# A nanobody against a Hucho hucho PLA2c domain-containing protein

The target is the PLA2c domain-containing protein of Hucho hucho.

Target sequence: MASKEKIQLVDAGLKINSPYPPVLRTSRDVDLIISLDFSEGDPFETVISAKEYARQQKVPFPPVKESVREEKDHPRDCYVFEGRRPEEPTIMHMPLFNLQNCQGEEEIKKEREKYTTFQQHYGAPEIEHLLKKAKDNLKNNKCRILEQILLAVRRRKNRKFVAQ

Starting nanobody, numbered sequentially along the chain: QVKLQESGGGLVQPGESLTLSCAVSVRVENLYSVGWYRQAPGKQREMVASIFNNGGIVYLDSVKGRFTVSRDNTKNTVKLQMNSLKPEDTAIYYCNAIGRLGLMHKHYWGQGTQVTVSS

This is the structural model for those sequences.
């Protein structure tokens, strides 16, 4: 298990809407952010907004190309935005509905609409469906997550070495 | 359900000021963010200013130093003070909030208020 104080996970449970800004205020202590995105519509809006927040607040943030928004209607299941400098965290961004867990743009659109419009409350089956989608995204990317954890540990060690 | 109502738009001369106000139907401190977007004819809607739940503020670069966003948690209002207005600031200004609907993040929008800056 990697160092818990160096890795911060965005909880998918009851806090699925945790915004980036609180995590970024402690970015010096964070080497890896795993973001499970439950955003309506554009799954990249949160990370692009976080990039702009970091720029204005002068907080380290990895490079994120605006062009990822071209994939907003057919996102992949995992995006890795690697930190270039030692102080920049790496972000693993996982859109809830994606080409891995949905059959194309039409199913993605249908799933998003089901959970963002005309719904006043969710029953247990809908909650279980959303949680299963999120869980499968993590399982399908288990090896990539472990790899990024190891890379984050190496970057922390290199940071201490260079700072001397 | 979050409802947003804007007021304060109008027609002004270049260099003048306007204050936009937005009444919010829920406690503003419980929202992920509140703020203002604008849309000029033929252009995409763009963020003008946002206040995040941790108090952090972000502005569109072209309005920094001229516009100030604020929230009043007692009155459940969000305001945009617009100083030194330019013709390029002409747009429909929308109050925006991001909150939760069930497990999902959702944008909520007001109806918009017109701001026109002309000589």
């Amino acid at each position: 298990m990697a160092s818990k104080e160096k890795i911060q996970l965005v909880d998918a449970g009851l806090k699925i809407n945790s915004p980036y800004p609180p995590v970024l205020r402690t970015s010096r202590d964070v080497d890896l952010i795993i973001s499970l995105d439950f955003s309506e519509g554009d799954p990249f809006e949160t990370v692009i907004s976080a990039k702009e927040y970091a720029r204005q607040q002068k907080v380290p943030f990895p490079p994120v190309k605006e062009s990822v928004r071209e994939e907003k209607d057919h996102p992949r299941d995992c995006y890795v935005f690697e930190g270039r400098r030692p102080e920049e965290p790496t972000i693993m961004h996982m859109p809830l509905f994606n080409l891995q867990n949905c059959q194309g743009e039409e199913e993605i659109k249908k799933e998003r609409e089901k959970y963002t419009t005309f719904q006043q409350h969710y029953g247990a089956p809908e909650i279980e469906h959303l949680l299963k989608k999120a869980k499968d995204n993590l399982k399908n990317n288990k090896c990539r997550i472990l790899e990024q954890i190891l890379l984050a540990v190496r970057r922390r060690k290199n940071r201490k070495f260079v700072a001397q | 359900q979050v409802k947003l109502q804007e007021s304060g738009g109008g027609l002004v001369q270049p260099g003048e000021s306007l204050t936009l106000s937005c009444a919010v139907s829920v406690r503003v401190e419980n929202l992920y963010s509140v703020g203002w977007y604008r849309q000029a004819p033929g252009k995409q809607r763009e963020m003008v200013a946002s206040i995040f739940n941790n108090g952090g503020i972000v502005y569109l670069d072209s309005v920094k130093g001229r516009f100030t966003v604020s929230r009043d948690n007692t009155k459940n209002t969000v305001k945009l003070q617009m100083n030194s207005l330019k013709p390029e600031d002409t747009a429909i200004y929308y109050c925006n909030a991001i909150g939760r609907l069930g497990l999902m993040h959702k944008h909520y929008w007001g109806q918009g208020t017109q701001v026109t800056v002309s000589s």

All structures and outcomes here are computed from models of the interface, and none is measured.

## The binder's CDR loops

Round 1 puts N54T+G56W+V58N into the binder's CDR2, and the combination is predicted to diminish binding. Neither the starting nanobody nor this variant can be placed reliably on the target, so there are no contacts to explain the difference. The starting sequence stays.

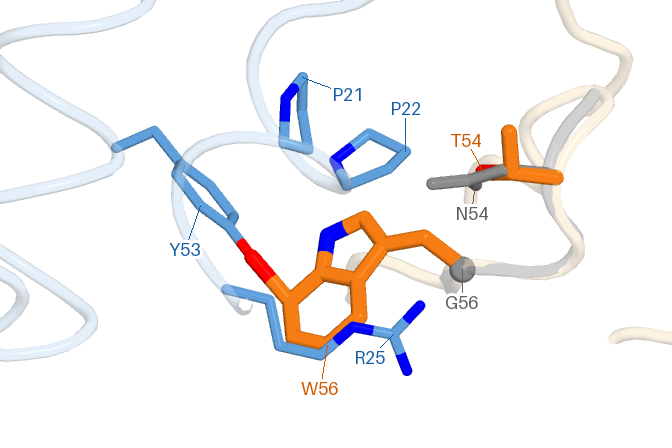
Binder substitutions N54T and G56W near target P21, P22, R25 and Y53, with the old binder laid onto the new pose, old side chains in gray, new ones in orange and target residues in blue. Only one of the repeated predictions is pictured each time, with dashes for its possible hydrogen bonds; some don't hold up in repeat predictions, and the text doesn't count them.

In round 2, Y32V+M104W shrinks a CDR1 side chain and enlarges one in CDR3, and the modelled interface deteriorates. The binder's position is still uncertain, leaving no structural explanation, and neither substitution is kept.

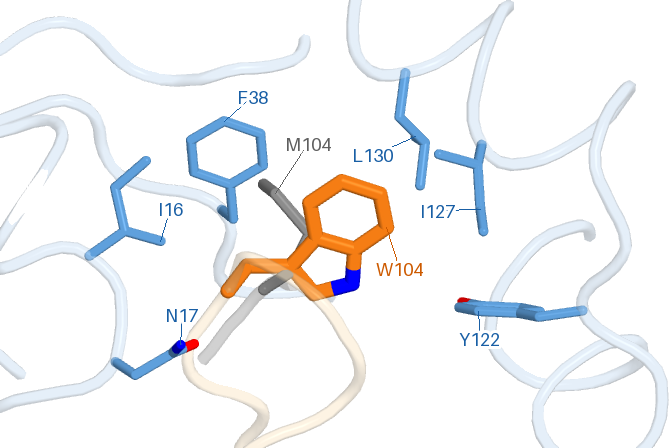
Binder M104W near target I16, N17, F38, Y122, I127 and L130, with the old binder laid onto the new pose.

Round 3 tries N54D+L101I+H107S, which is predicted to boost binding. The nanobody now settles into a definite pose. In CDR2, D54 lies against target P21, R25 and Y53, forming a salt bridge with the arginine and a hydrogen bond with the tyrosine. In CDR3, I101 rests on target Q119, while S107 just grazes target E45.

Aspartate is about the size of asparagine but carries a charge complementary to arginine, making it a plausible contributor, although its effect cannot be separated from the others. All three substitutions enter the best design so far.

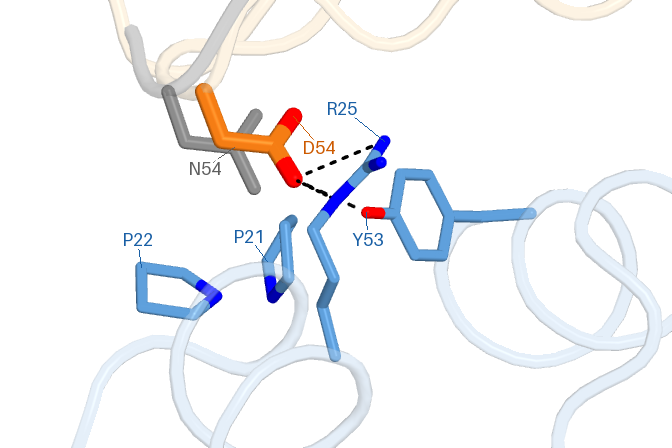
Binder N54D with target P21, P22, R25 and Y53.

## CDR2 along the target's Y53 helix, and the flanking loops

With G56D+I101R in round 4, the modelled interface deteriorates sharply. Binder G56 had sat just within reach of target R25, Y53 and Q57, and binder I101 against target Q119, whereas the variant has no dependable pose. Glycine may allow a close approach or a backbone turn that aspartate cannot, but the new arginine could equally be responsible. Both are dropped.

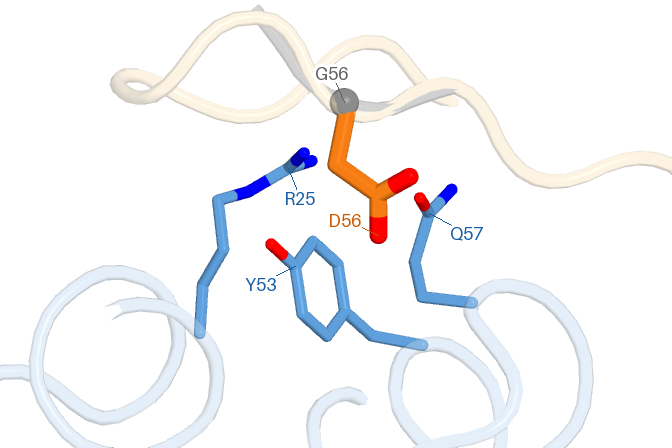
Binder G56D near target R25, Y53 and Q57, with the variant laid onto the earlier design's pose.

Round 5, D54E+Y59F+L103K, is predicted to diminish binding greatly. The pose again becomes uncertain, so only the old contacts offer clues. Glutamate keeps the charge of binder D54, but its extra length may spoil the geometry with target R25 and Y53. Binder L103 had nestled against target F38 and L130, a hydrophobic patch that probably suits lysine poorly. Binder Y59 had bonded to target Q56 through its backbone, which phenylalanine could in principle also do. The round 3 design stands.

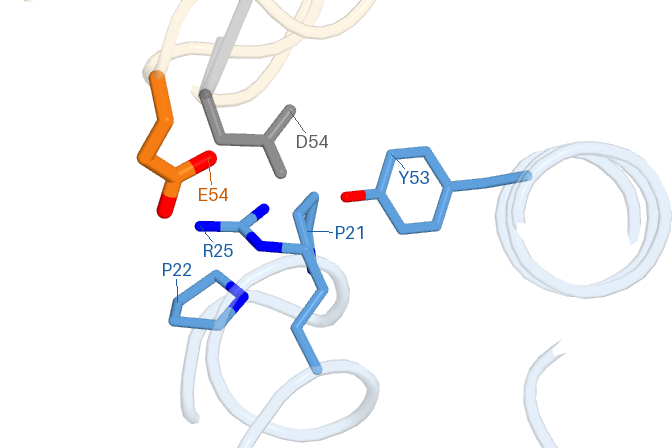
Binder D54E with target P21, P22, R25 and Y53.

Round 6 brings Y59N+I101N, and predicted binding is essentially unchanged. Binder N59 retains the backbone hydrogen bond to target Q56, suggesting that the aromatic ring is dispensable. Binder N101 trades the contact with target Q119 for hydrogen bonds to target E40 and the backbone of T116. Elsewhere, binder M104 reaches target F97 and T116, and binder K106 forms a salt bridge with target E40. These additions bring no net benefit, and the pair is not carried forward.

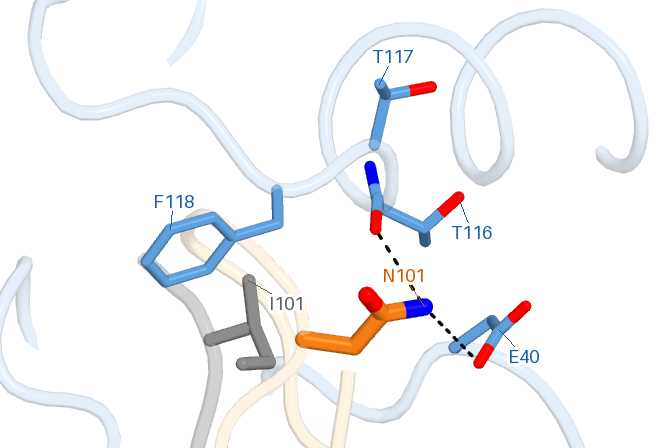
Binder I101N near target E40, T116, T117 and F118, with the old binder laid onto the new pose.

N53Y+Y59N+S107R follows in round 7, and the modelled interface deteriorates. Binder N53 had only brushed target P19, P21 and P22, as binder S107 had target E45, and the variant cannot be positioned with confidence. Since Y59N was tolerated in round 6, suspicion falls on the bulkier tyrosine and arginine, which may lack room. The set is discarded.

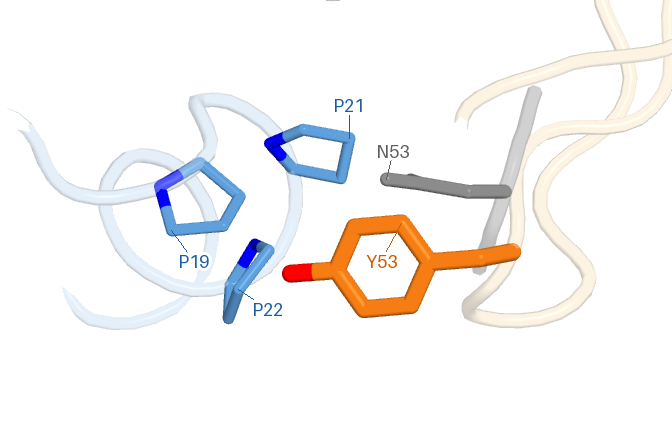
Binder N53Y with target P19, P21 and P22.

In round 8, V58H+I101S is predicted to diminish binding substantially. Binder V58 had fitted against E52, Y53 and Q56 on the target helix, and the variant has no well-defined placement. A compact nonpolar side chain may suit that helical face better than histidine. Serine also gives up the bulk that binder I101 set against target Q119, although polar asparagine was tolerated there. Neither is retained.

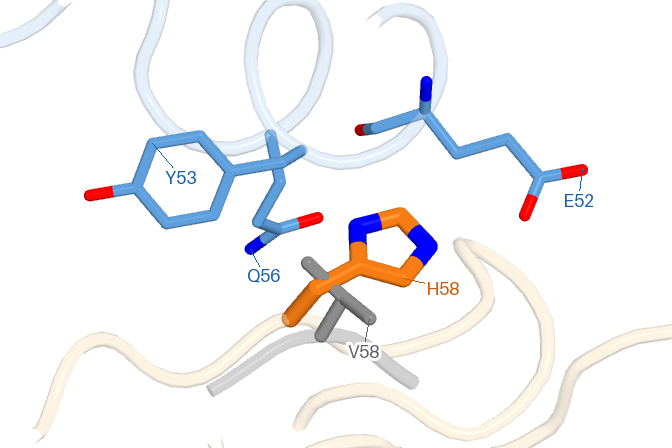
Binder V58H with target E52, Y53 and Q56.

Round 9 combines Y32R+G56I+Y59H, and the modelled interface deteriorates severely. In CDR1, binder Y32 had leaned on target P21 and T46, neither of which offers arginine a countercharge. Isoleucine meanwhile adds a branched side chain where binder G56 approached the target helix. Either could be disruptive, but without a trustworthy pose that remains conjecture. The best design so far is still that of round 3.

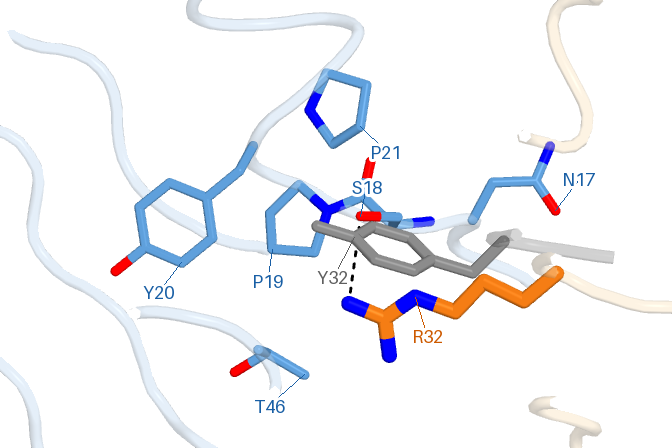
Binder Y32R with target N17, S18, P19, Y20, P21 and T46.

## CDR3 and the surface around target F38

Round 10 makes K106A+Y108R in CDR3, a pair predicted to boost binding strongly. Binder K106 had lain against target E40, while Y108 had no persistent partner. Now A106 touches target F38, and R108 lies along target E40 and T116, hydrogen-bonding to the threonine's backbone. Alanine plausibly allows a close approach to the aromatic ring, and arginine has the reach and donor groups to engage an exposed loop backbone.

The whole pose shifts as well. In the binder framework, Y37 gains a hydrogen bond to target E45 and M47 meets target S49, while CDR2 gives up contacts with target P21, S49 and Q57. The gain may owe as much to this reseating as to either side chain. Both substitutions are carried forward.

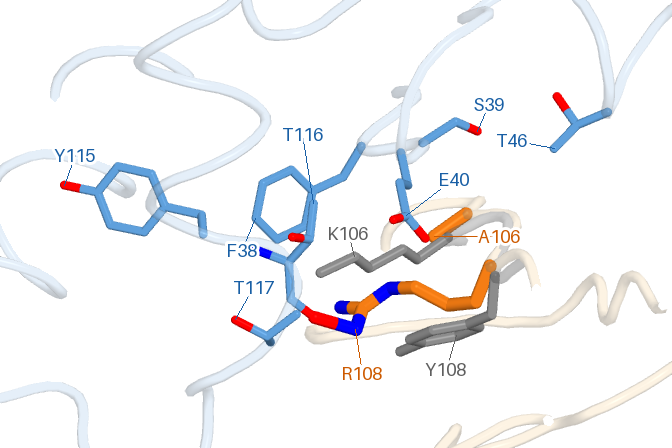
Binder Y108R and K106A near target F38, S39, E40, T46, Y115, T116 and T117, with the old binder laid onto the new pose.

Under N30V+Y32T+M104V in round 11, the modelled interface deteriorates markedly. Binder V30 loses the contact that asparagine made with target P19. Binder Y32 had covered target P19, Y20 and P21, but threonine reaches only P21. Binder V104 still touches target L36 and F38, yet falls short of L96, which methionine reached. Binder H105 also loses its hold on target Y20 and S35. The shorter side chains appear to leave the interface underfilled, and the round 10 design stays.

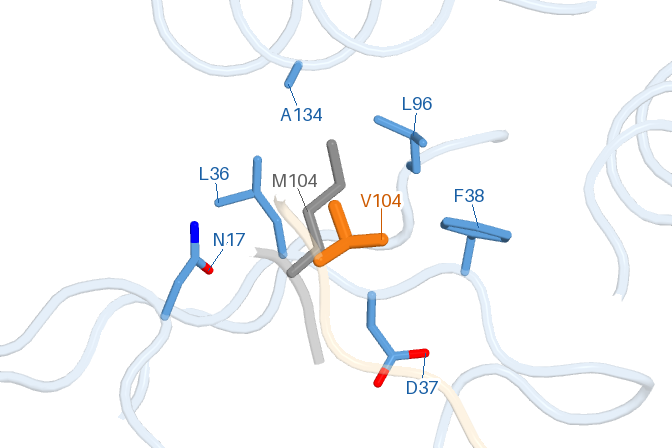
Binder M104V with target N17, L36, D37, F38, L96 and A134.

## The target's helical face from E45 to Q57

Round 12 introduces F52W+Y59R+R100V and is predicted to boost binding. Binder F52 had contacted target P21 and Y53, and the larger tryptophan keeps both while extending to S49, probably covering the helix more fully. Binder R59 preserves the backbone bond to target Q56. Binder V100 stays against target P19 but gives up arginine's hydrogen bond to the backbone of target N17.

Elsewhere, binder Y37 gains a hydrogen bond to target S49 and the backbone of binder I57 regains one to target Q57, while the salt bridge from binder D61 to target R55 is among the losses. The three substitutions join the best design so far, their individual shares unresolved.

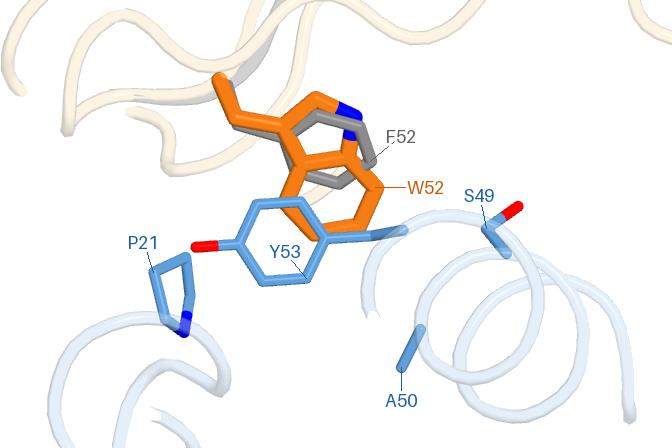
Binder F52W with target P21, S49, A50 and Y53.

Round 13 tests G56N+I98N+S107K, and the modelled interface deteriorates steeply. There are new hydrogen bonds, from binder N56 to target Q57 and from binder K107 to target S49. However, N98 hardly reaches target T46, on which isoleucine had rested, and K107 lacks serine's main-chain pairing with target E40. Binder Y37 also parts from target E45. The added polar contacts apparently cannot repay the lost packing and backbone pairing, and the set is dropped.

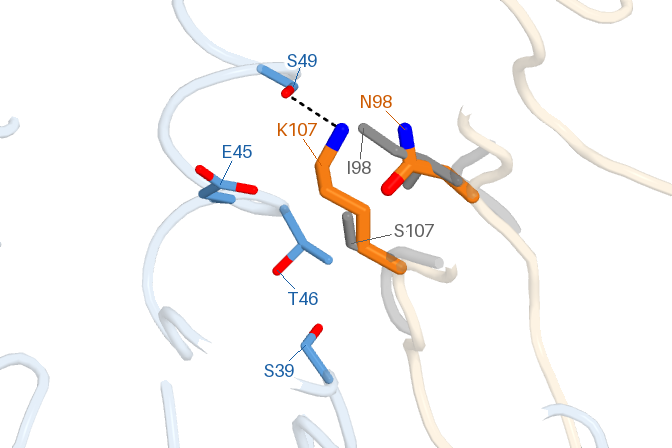
Binder S107K and I98N with target S39, E45, T46 and S49.

D54G+I98T, in round 14, is predicted to diminish binding. Glycine removes binder D54's salt bridge to target R25 and hydrogen bond to target Y53, and threonine fails to maintain binder I98's contact with target T46. The nanobody shifts, taking its Y32 away from target Y20 and P21. Binder D61 recovers its salt bridge to target R55 but also approaches the like-charged E52. Both original side chains may help hold the pose, and both stay.

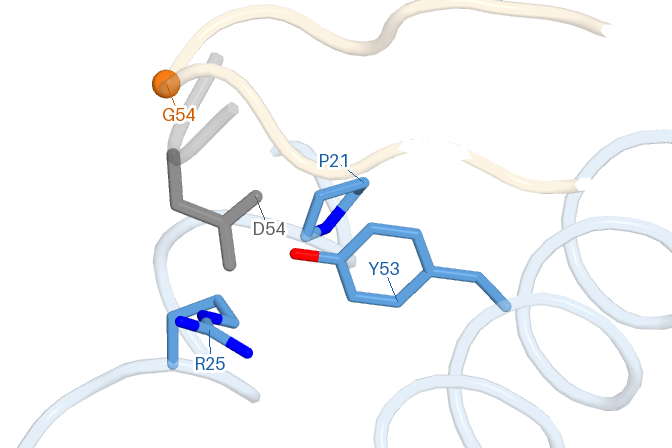
Binder D54G with target P21, R25 and Y53.

## CDR1, CDR3 and the target loops at P19 and F118

With Y32I+G102L in round 15, the modelled interface improves. Binder G102 had no lasting contact, whereas leucine lays a hydrophobic side chain against target Y122. Binder I32 keeps only target P19 from the stretch that tyrosine covered. The binder's N-terminal region also engages: K3 forms a salt bridge with target E40, and L4 and V26 close on target F118.

Some contacts lapse, including binder V100 with target P19 and binder S107 with target E45. Covering the target's aromatic rings may outweigh these losses, though neither substitution is tested alone. The pair is carried forward.

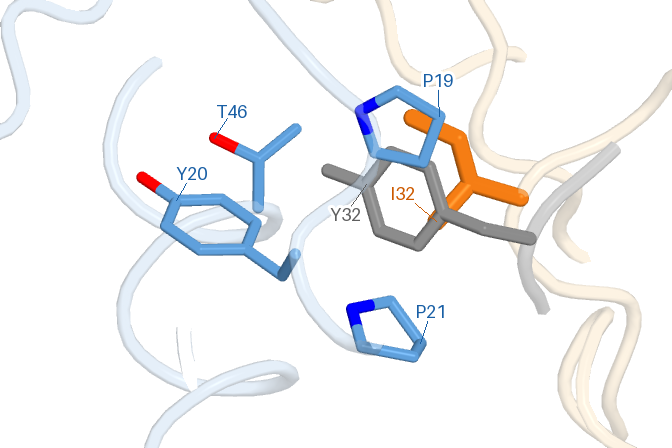
Binder Y32I with target P19, Y20, P21 and T46.

Round 16 applies D54V+H105L+A106N, which is predicted to diminish binding by a wide margin. Binder V54 still touches target P21 and R25 but cannot form the salt bridge. Binder L105 retains main-chain pairing with target L36 and F38, yet loses histidine's hydrogen bonds to target S35 and the backbone of N17 and S18. Binder N106 adds a bond to the backbone of target F38, while the recent contacts of binder K3, L4 and V26 disappear. Nonpolar packing seems a poor replacement for these directed polar interactions, and the variant is set aside.

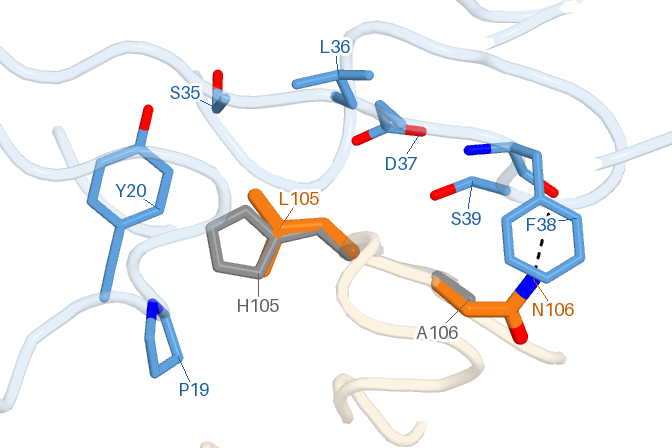
Binder H105L and A106N with target P19, Y20, S35, L36, D37, F38 and S39.

## The interface as a whole

The best design overall is that of round 15, carrying Y32I+F52W+N54D+Y59R+R100V+L101I+G102L+K106A+H107S+Y108R. Its interface is modelled with confidence, and its predicted binding is far better than that of the start.

Final sequence: QVKLQESGGGLVQPGESLTLSCAVSVRVENLISVGWYRQAPGKQREMVASIWNDGGIVRLDSVKGRFTVSRDNTKNTVKLQMNSLKPEDTAIYYCNAIGVILLMHASRWGQGTQVTVSS

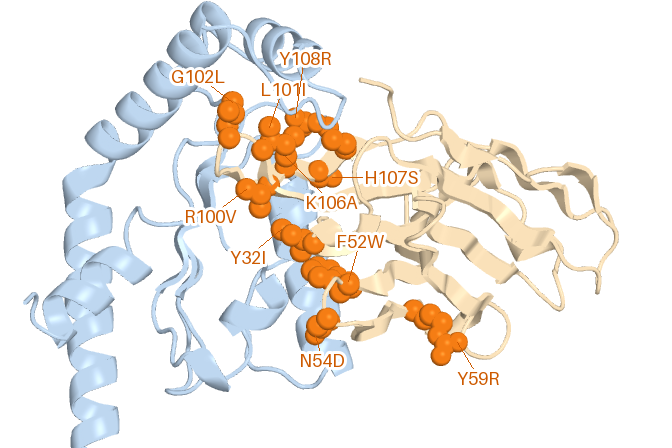
The whole final complex, with the target in pale blue, the binder in pale orange and side chains that differ from the start as orange spheres.

The predictions favor a CDR3 that pairs backbone to backbone with the target, binder H105 with target L36 and F38, and binder S107 with target E40. Along this stretch they favor a hydrogen-bonding histidine at 105, small residues at 106 and 107, and an arginine at 108 that reaches the backbone of target F38, Y115 and T117. Hydrophobic side chains surround it: binder M104 on target L36, F38 and L96, binder I98 on target T46, and binder I101 and L102 on target Y122. Target F118 gathers binder L4, V26, L31, A97 and I101, while framework K3 and Y37 supply polar partners for target E40 and E45.

In CDR2, the models favor a large aromatic at 52 and a compact valine at 58 against the target helix, with aspartate at 54 facing target R25. Binder position 59 bonds through its backbone and accepts quite different side chains.

The changes to avoid are less certain, since every substitution came with others. The predictions lean against replacing binder G56 or D54, putting polar residues at 98, shortening M104, making 105 purely hydrophobic, or placing a long basic side chain at 107. Extra hydrogen bonds are not expected to help if they cost the packing and backbone pairing already in place.